# Nanobody swaps against a PEP-CTERM sorting domain-containing protein

The target was a PEP-CTERM sorting domain-containing protein from Pseudomonadota.

Target sequence: MLLRIVISKFLTCAFLFYATASSATVINIGATQYGFAFPTDPAPVVGQIIIPFSTSGPLNQLTLSAGTYTVTNATGLPGANPDFTATRFNDMGGANWAWNFIIADDSDKKVVLYGEAGGLSSTKSGIADQLSVKNFMSTFHLSTTTTLDFMIRDYYLADNAGGVAINITAVPEPEIYLMLVAGLGLLGFMAYRRKEISM

Starting nanobody, numbered sequentially along the chain: QVQLQESGGGLVQAGGSLRLSCAASRSISDFLGMNWYRQPPGMQRELVATIFLDGNINYADSVKGRFTISRDRARNTVYLQMNSLKPEDTGVYYCNAATRIGGRLDVEQYWGQGTQVTVSS

Co-folded model of the target and the binder:
């Protein structure tokens, strides 16, 4: 009886830990390395073709299963590059700082999500310290397993500095919550029935 | 004001080669980069190759290893060497240049009139 209760509680904790431990990933997007090879004129929109480019090595990619995902600012999280709190664009001899990113589907080169906050500033802290940047949140949905490309909204990367770090978290589906509750209820019921029978 | 003029298109058999040229009306060192696009019959225009101001180069997957983009700054000209041509490479090829809009993330683009490339089987 005691061993079965301990095993049941351990299995329940392991199941809950597994469910809570899945699906968060920090992506570091270096502004000197990851952009696009063909500028579209205005800010990218979902479904627009965009051609990712890397100045060195492979594209910045992550493969995700079908589902809904939340994107937040990763500044201060484990794995986030501490220099990637904003991107500098070196135009007109001055510094313009911004916070943005593009997520595209690698298979069809279409924008999945464009994120931006904070506008432009002459300083890194003028972007990075804004609440709209710190508290950035947006979502996207994948209908199939998809390889995603991550980039800064910039065509010419050689005069840039910094980058953006984002955190991608899977949103559990409602059916998974129902199945988890039903599974915990069944385990509890089975443990309760065994306790009654062992009289 | 920027004018771009493509040349070097024509009819070629599969497996053959062509070299496209794009002459610019001003110094190509003024652009953030120059691009080649193509528009296959009945399809949308697609990016083929890019040469950036700093010399970095990008190719579409469908042309990697067969096409080479290059530039001659003295002649203000960008080239596209197209080798091992396939019928799928048929289309109108456009030259494109991008310039910085000061203090903005967007770029300004300029387009040539296009040159026809036809690859017969």
């Amino acid at each position: 009886m005691l061993l079965r209760i301990v095993i049941s509680k351990f299995l329940t904790c392991a199941f809950l830990f597994y469910a809570t431990a899945s699906s968060a990933t920090v992506i570091n997007i270096g502004a000197t390395q990851y952009g696009f090879a063909f500028p579209t004129d205005p800010a990218p929109v979902v479904g627009q073709i965009i051609i990712p480019f890397s100045t060195s090595g492979p594209l910045n990619q992550l493969t995700l299963s079908a589902g809904t995902y939340t994107v937040t600012n990763a500044t201060g999280l484990p794995g986030a590059n501490p220099d990637f709190t904003a991107t500098r664009f070196n135009d007109m001899g001055g510094a313009n700082w911004a916070w943005n990113f593009i997520i595209a589907d690698d298979s069809d080169k279409k924008v999945v999500l464009y994120g931006e906050a904070g506008g432009l500033s002459s300083t890194k802290s003028g972007i990075a310290d804004q609440l709209s940047v710190k508290n950035f949140m947006s979502t996207f949905h994948l209908s199939t397993t998809t390889t995603l490309d991550f980039m800064i909204r910039d065509y010419y990367l050689a005069d840039n500095a910094g980058g953006v770090a984002i955190n991608i978290t899977a949103v559990p589906e409602p059916e998974i919550y129902l199945m988890l509750v039903a599974g915990l209820g069944l385990l509890g019921f089975m443990a309760y029935r065994r306790k009654e029978i062992s009289m | 004001q920027v004018q771009l003029q493509e040349s070097g298109g024509g009819l070629v058999q599969a497996g053959g080669s062509l070299r496209l040229s794009c002459a610019a009306s001003r110094s190509i060192s003024d652009f953030l980069g120059m691009n080649w696009y193509r528009q296959p019959p009945g399809m949308q225009r697609e990016l083929v190759a890019t040469i950036f101001l700093d010399g970095n180069i990008n190719y579409a997957d469908s042309v990697k290893g067969r096409f080479t983009i290059s530039r001659d700054r003295a002649r203000n000209t960008v080239y596209l060497q197209m080798n091992s041509l396939k019928p799928e490479d048929t289309g109108v090829y456009y030259c494109n240049a991008a310039t910085r809009i000061g203090g903005r993330l967007d770029v300004e683009q300029y387009w040539g009139q296009g040159t026809q490339v036809t690859v017969s089987s």

All structures and binding effects described here were computed, and none was measured.

## Q109S

Swapping Q109 in the binder's CDR3 for serine made predicted binding much weaker than in the starting design. The glutamine had rested against target P39 and hydrogen-bonded to its backbone. The variant had no reliable pose, so its contacts could not be read, but serine was probably too short to reach as glutamine did. The starting design remained the parent, the best design so far and the base for the next swap.

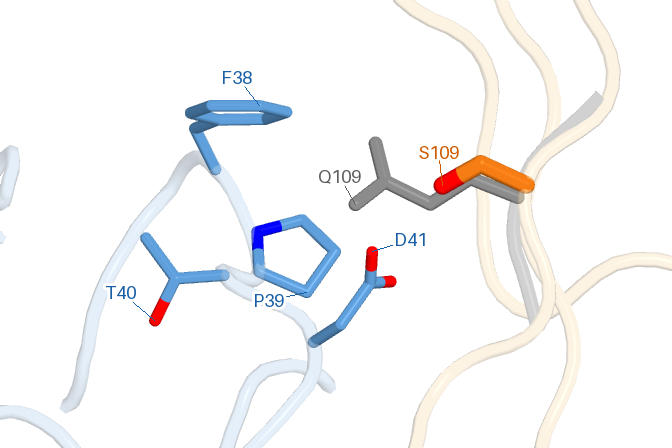
Q109S laid onto the parent's pose near target F38, P39, T40 and D41, with the old side chain in gray, the new one in orange and the target's residues in blue. Throughout, dashed lines are the polar contacts of just the one model drawn; the text counts only contacts that most of the models share.

## G102S

The CDR3 swap G102S was expected to help, and this variant became the parent. Both glycine and serine only grazed target D91, so the contacts did not explain the gain. Glycine allows unusual backbone freedom, and replacing it may have steadied the loop.

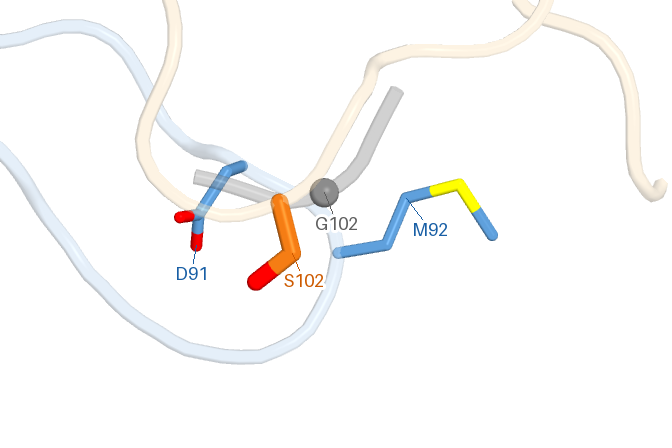
G102S beside target D91 and M92.

## L32I

With L32I in CDR1, predicted binding was weaker, and the parent kept its leucine. Either side chain lay against target Y155 and Y156. Isoleucine is the same size as leucine but branches nearer the backbone, so the loss may have come from a poorer fit to the two rings, although the contact partners were unchanged.

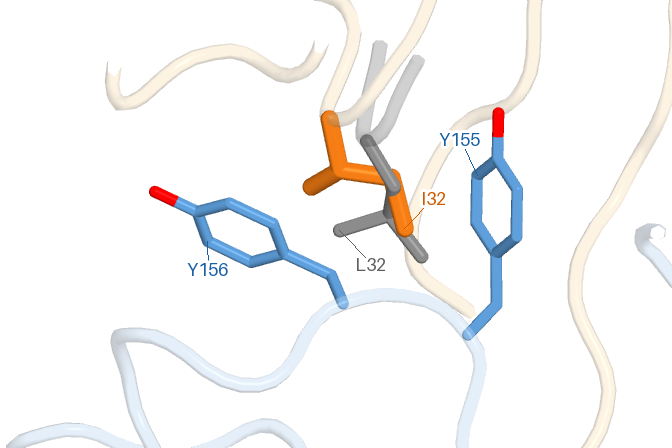
L32I next to target Y155 and Y156.

## L53S

L53S, in CDR2, was expected to hurt badly and was dropped. The binder's leucine had leaned on target Y156, and with serine the complex could not be modelled with confidence. A small polar side chain presumably could not replace the hydrophobic cover that leucine gave the ring.

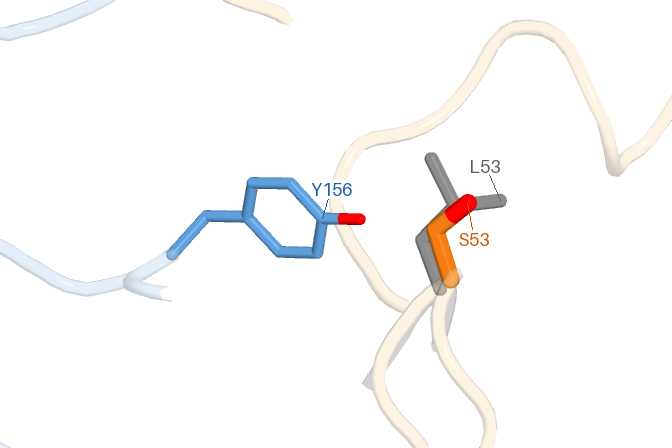
L53S beside target Y156.

## L32F

Phenylalanine in place of binder L32 gave far weaker predicted binding, so leucine stayed. The parent's contacts with target Y155 and Y156 could not be traced in the variant, whose placement was uncertain. Tyrosines often make good partners for an aromatic ring, but this one may have been too bulky. Together with L32I, the result suggested that shape mattered here as well as hydrophobicity.

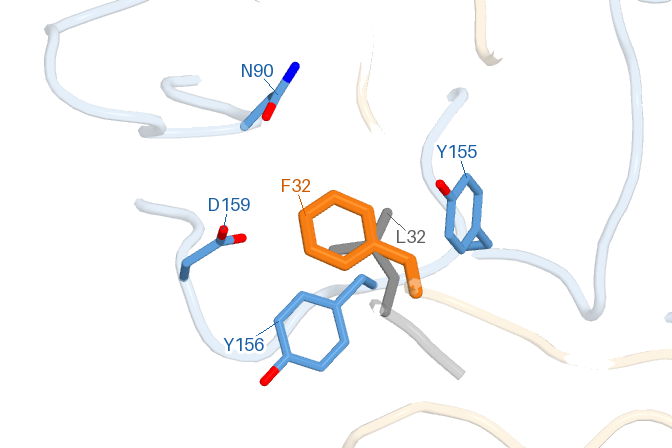
L32F among target N90, Y155, Y156 and D159.

## I57P

The CDR2 swap I57P weakened predicted binding sharply and was not kept. Isoleucine had only brushed target F53, so there was little direct contact to lose, yet the variant had no dependable pose. Proline restricts the backbone and removes an amide hydrogen. It may have distorted the stretch carrying binder N56 and N58, both of which sat against target F53.

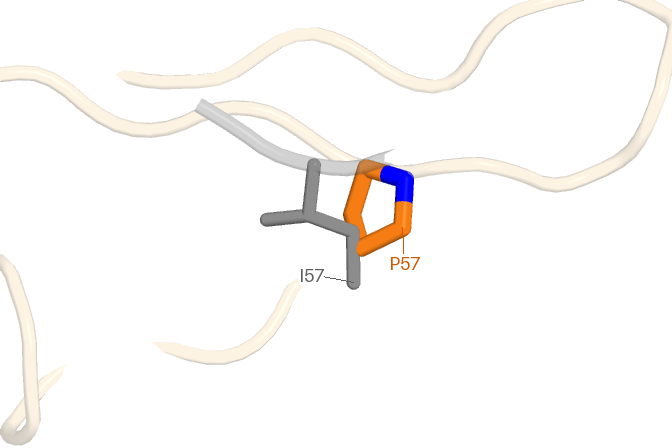
I57P, with no target residue close enough to be drawn.

## F52Y

Adding a hydroxyl to the binder's CDR2 through F52Y was expected to hurt greatly, and the parent was unchanged. The phenylalanine had nestled among target A37, F53, Y155 and Y156. No trustworthy pose emerged for tyrosine. A plausible reading was that this largely hydrophobic pocket accommodated the longer, polar-tipped ring poorly.

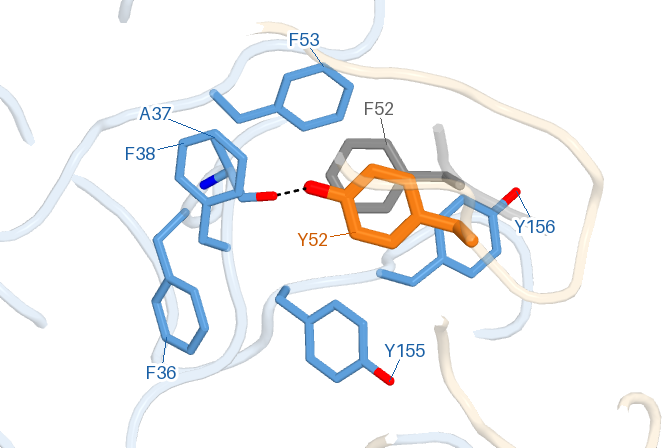
F52Y with target F36, A37, F38, F53, Y155 and Y156.

## N58F

Predicted binding was stronger with N58F in CDR2, and the swap was carried forward alongside S102. Asparagine had lain against target A37 and F53. Phenylalanine kept those contacts and also reached target I51. The gain probably came from replacing a polar amide with a ring that covered more of this nonpolar patch.

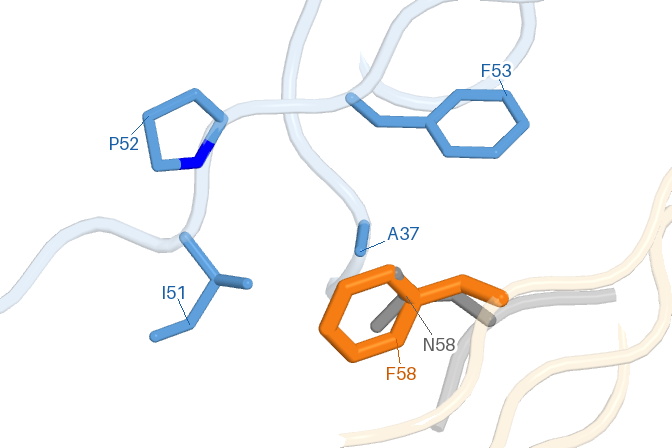
N58F near target A37, I51, P52 and F53.

## S102P

Changing binder S102 to proline strengthened predicted binding, giving a new parent with F58 and P102. Serine had skimmed target D91, whereas proline made no persistent contact with the target, so direct interactions did not account for the result. The order of glycine, serine and proline was consistent with a benefit from progressively restricting the CDR3 backbone, though that remained an inference.

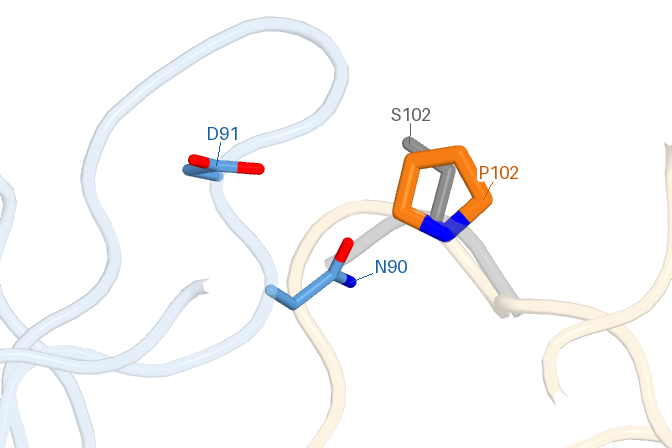
S102P near target N90 and D91.

## F58L

The binder swap F58L was expected to hurt, and phenylalanine was retained. Leucine still met target A37 and F53 but no longer reached I51. Elsewhere, binder D106 lost its contact with target D41. Leucine and the original asparagine both missed I51 and both fared worse than phenylalanine, which suggested that the ring's reach mattered beyond simply being nonpolar.

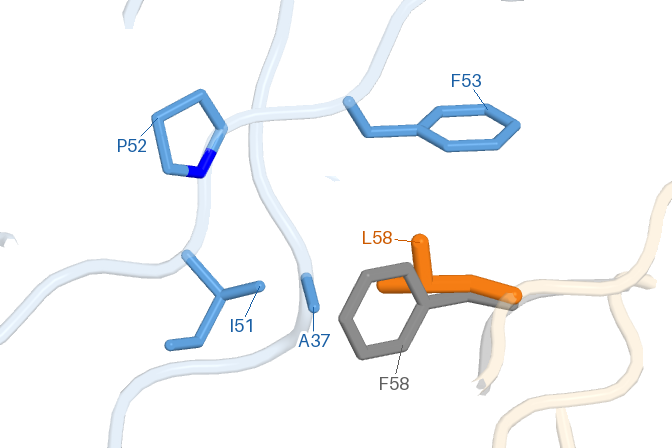
F58L beside target A37, I51, P52 and F53.

## F52Y with F58 and P102 present

On this parent, F52Y again made predicted binding much weaker and was set aside. This time the contacts could be read. The binder's tyrosine stayed against target F53, Y155 and Y156 and formed a hydrogen bond to the backbone of target F36, but it lost the contact with A37. The new bond apparently did not make up for an altered fit and the cost of moving a hydroxyl out of water.

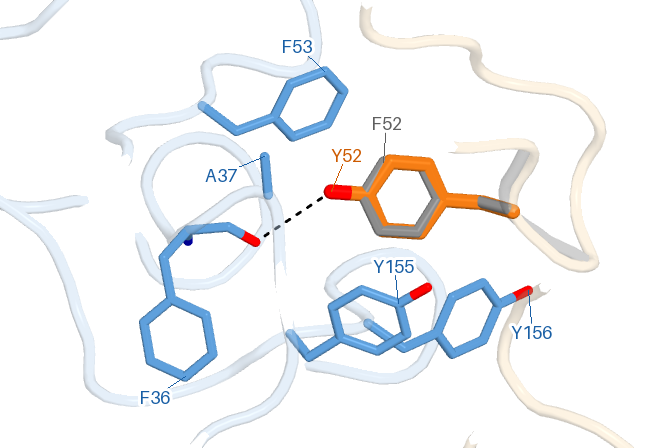
F52Y among target F36, A37, F53, Y155 and Y156.

## Q109S with F58 and P102 present

Q109S left predicted binding weaker than that of the current parent, so glutamine stayed. Here the binder's glutamine rested on target P39 without the hydrogen bond seen at the start, and serine hardly reached that proline. The penalty was smaller than before, but both results fitted a need for enough side-chain length to meet P39.

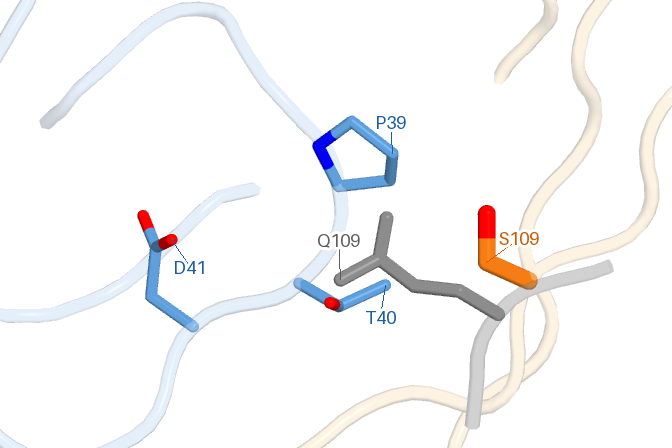
Q109S near target P39, T40 and D41.

## T50S

Removing a methyl group through T50S in CDR2 was expected to hurt, and the variant was not adopted. Serine preserved threonine's hydrogen bond to the backbone of target A37 but gave up its contact with target Y155. Binder D106 also lost touch with target D41. Threonine seemed to do two jobs, bonding through its hydroxyl while its methyl filled space beside the tyrosine.

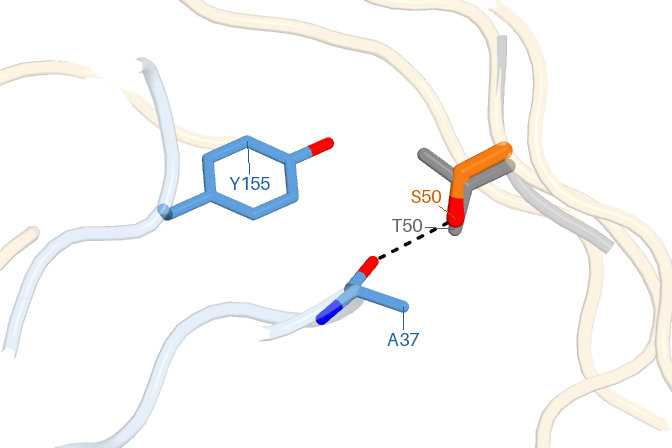
T50S with target A37 and Y155.

## L53G

Predicted binding was weaker when binder L53 became glycine, and the parent stood. Leucine's firm contact with target Y156 shrank to a marginal one. As with serine, the likely cost was the loss of hydrophobic cover on that ring. The contacts did not explain why glycine, tested on a later parent, was penalized less.

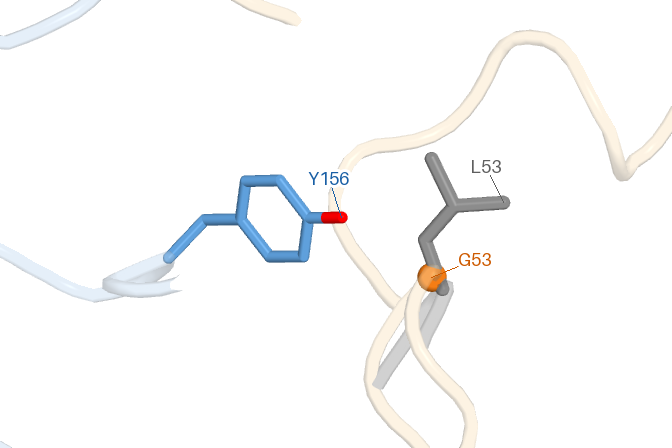
L53G next to target Y156.

## F52L

The binder swap F52L was expected to hurt considerably and was discarded. Leucine held on to target F53 and Y155 but let go of A37 and Y156. Its neighbors shifted too: binder T50 gained packing against target A37 and lost it against Y155, binder L47 left target A37, and binder D54 left target A158. A smaller aliphatic side chain apparently could not span the pocket as the flat ring had.

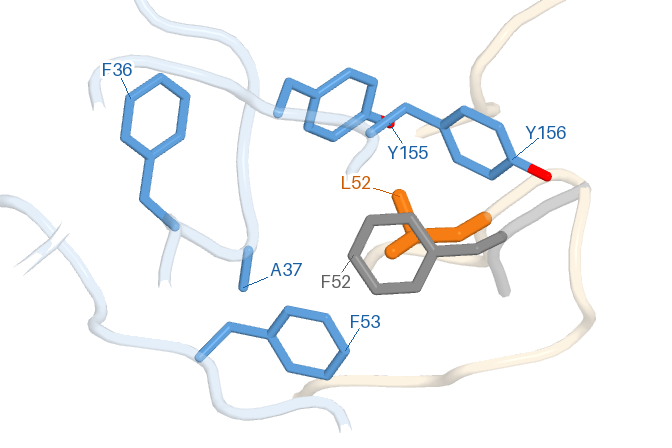
F52L among target F36, A37, F53, Y155 and Y156.

## F52D

Aspartate at binder position 52 gave far weaker predicted binding, and F52D went no further. The variant could not be placed reliably on the target. The swap removed the ring that had joined target A37, F53, Y155 and Y156, and it probably added the cost of bringing a negative charge into largely nonpolar surroundings.

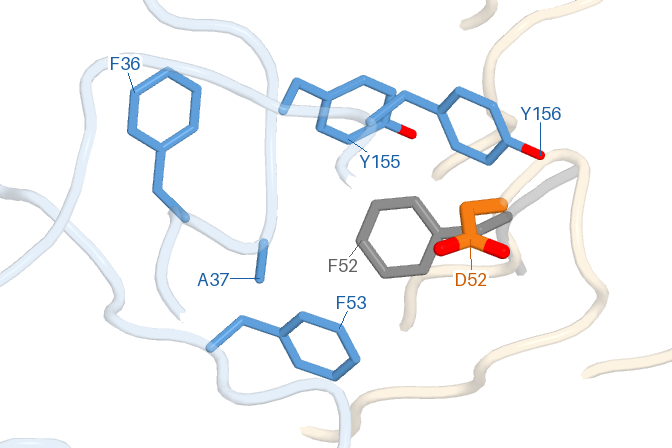
F52D laid onto the parent's pose, with target F36, A37, F53, Y155 and Y156.

## F52T

With F52T in the binder, predicted binding was much weaker, so the parent kept phenylalanine. Threonine retained contact only with target Y155. The backbone of binder G33 gained a hydrogen bond to that tyrosine, while binder N35 lost its own. Binder framework residues Y37 and L47 also came away from target F38 and A37, respectively. These scattered losses suggested that F52 helped seat the surrounding interface as well as filling its own pocket.

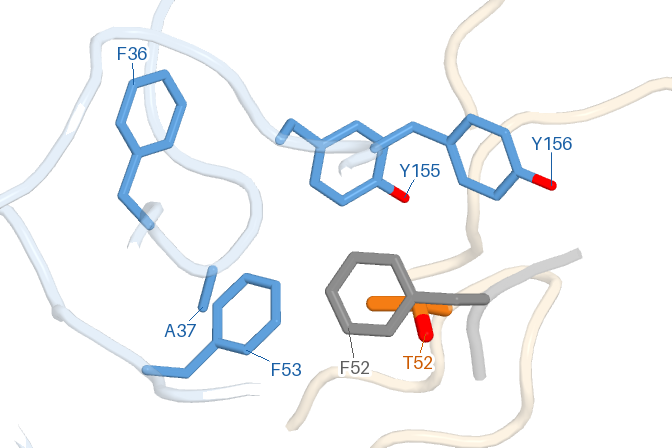
F52T with target F36, A37, F53, Y155 and Y156.

## The resulting design

The best design overall carried N58F and G102P, the latter reached by way of serine. Its predicted binding was much stronger than that of the starting nanobody, and its modelled interface was moderately confident.

Final sequence: QVQLQESGGGLVQAGGSLRLSCAASRSISDFLGMNWYRQPPGMQRELVATIFLDGNIFYADSVKGRFTISRDRARNTVYLQMNSLKPEDTGVYYCNAATRIPGRLDVEQYWGQGTQVTVSS

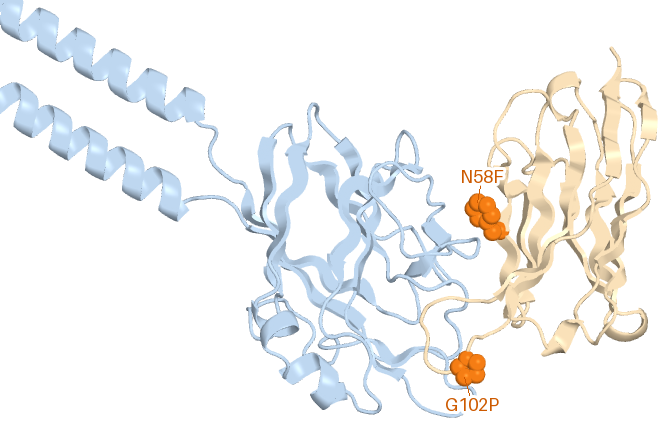
The whole final complex, with the target in pale blue, the binder in pale orange and the side chains that differ from the start as orange spheres.

## What the predictions favored for this target

The predictions favored close-fitting hydrophobic side chains against target A37, I51, F53, Y155 and Y156. Binder F52 sat at the center, and every replacement tried there, whether larger, smaller or charged, was expected to hurt greatly. Around it, the preferred binder residues were phenylalanine at 58 to reach target I51, leucine at 32 against both tyrosines, and leucine at 53 on Y156. Threonine at 50 combined a hydrogen bond to the target backbone with contact on Y155. In CDR3, the predictions preferred glutamine to serine at 109, beside target P39, and proline at 102, possibly for loop shape.

Other contacts appeared in both the starting and final models but were never tested by a swap. Binder Y37 and L47 covered target F38, binder N35 hydrogen-bonded to target Y155, and binder L105 lay against target F89 and R153. Binder R100 and D106 formed salt bridges with target D159 and R153, respectively, although D106 ended up close to the like-charged target D41.

The predictions argued against shortening the binder side chains at 50, 52, 53, 58 and 109, changing the branching or bulk at 32, and placing proline at 57. They also gave no support to trading the fit of F52 for an extra hydrogen bond.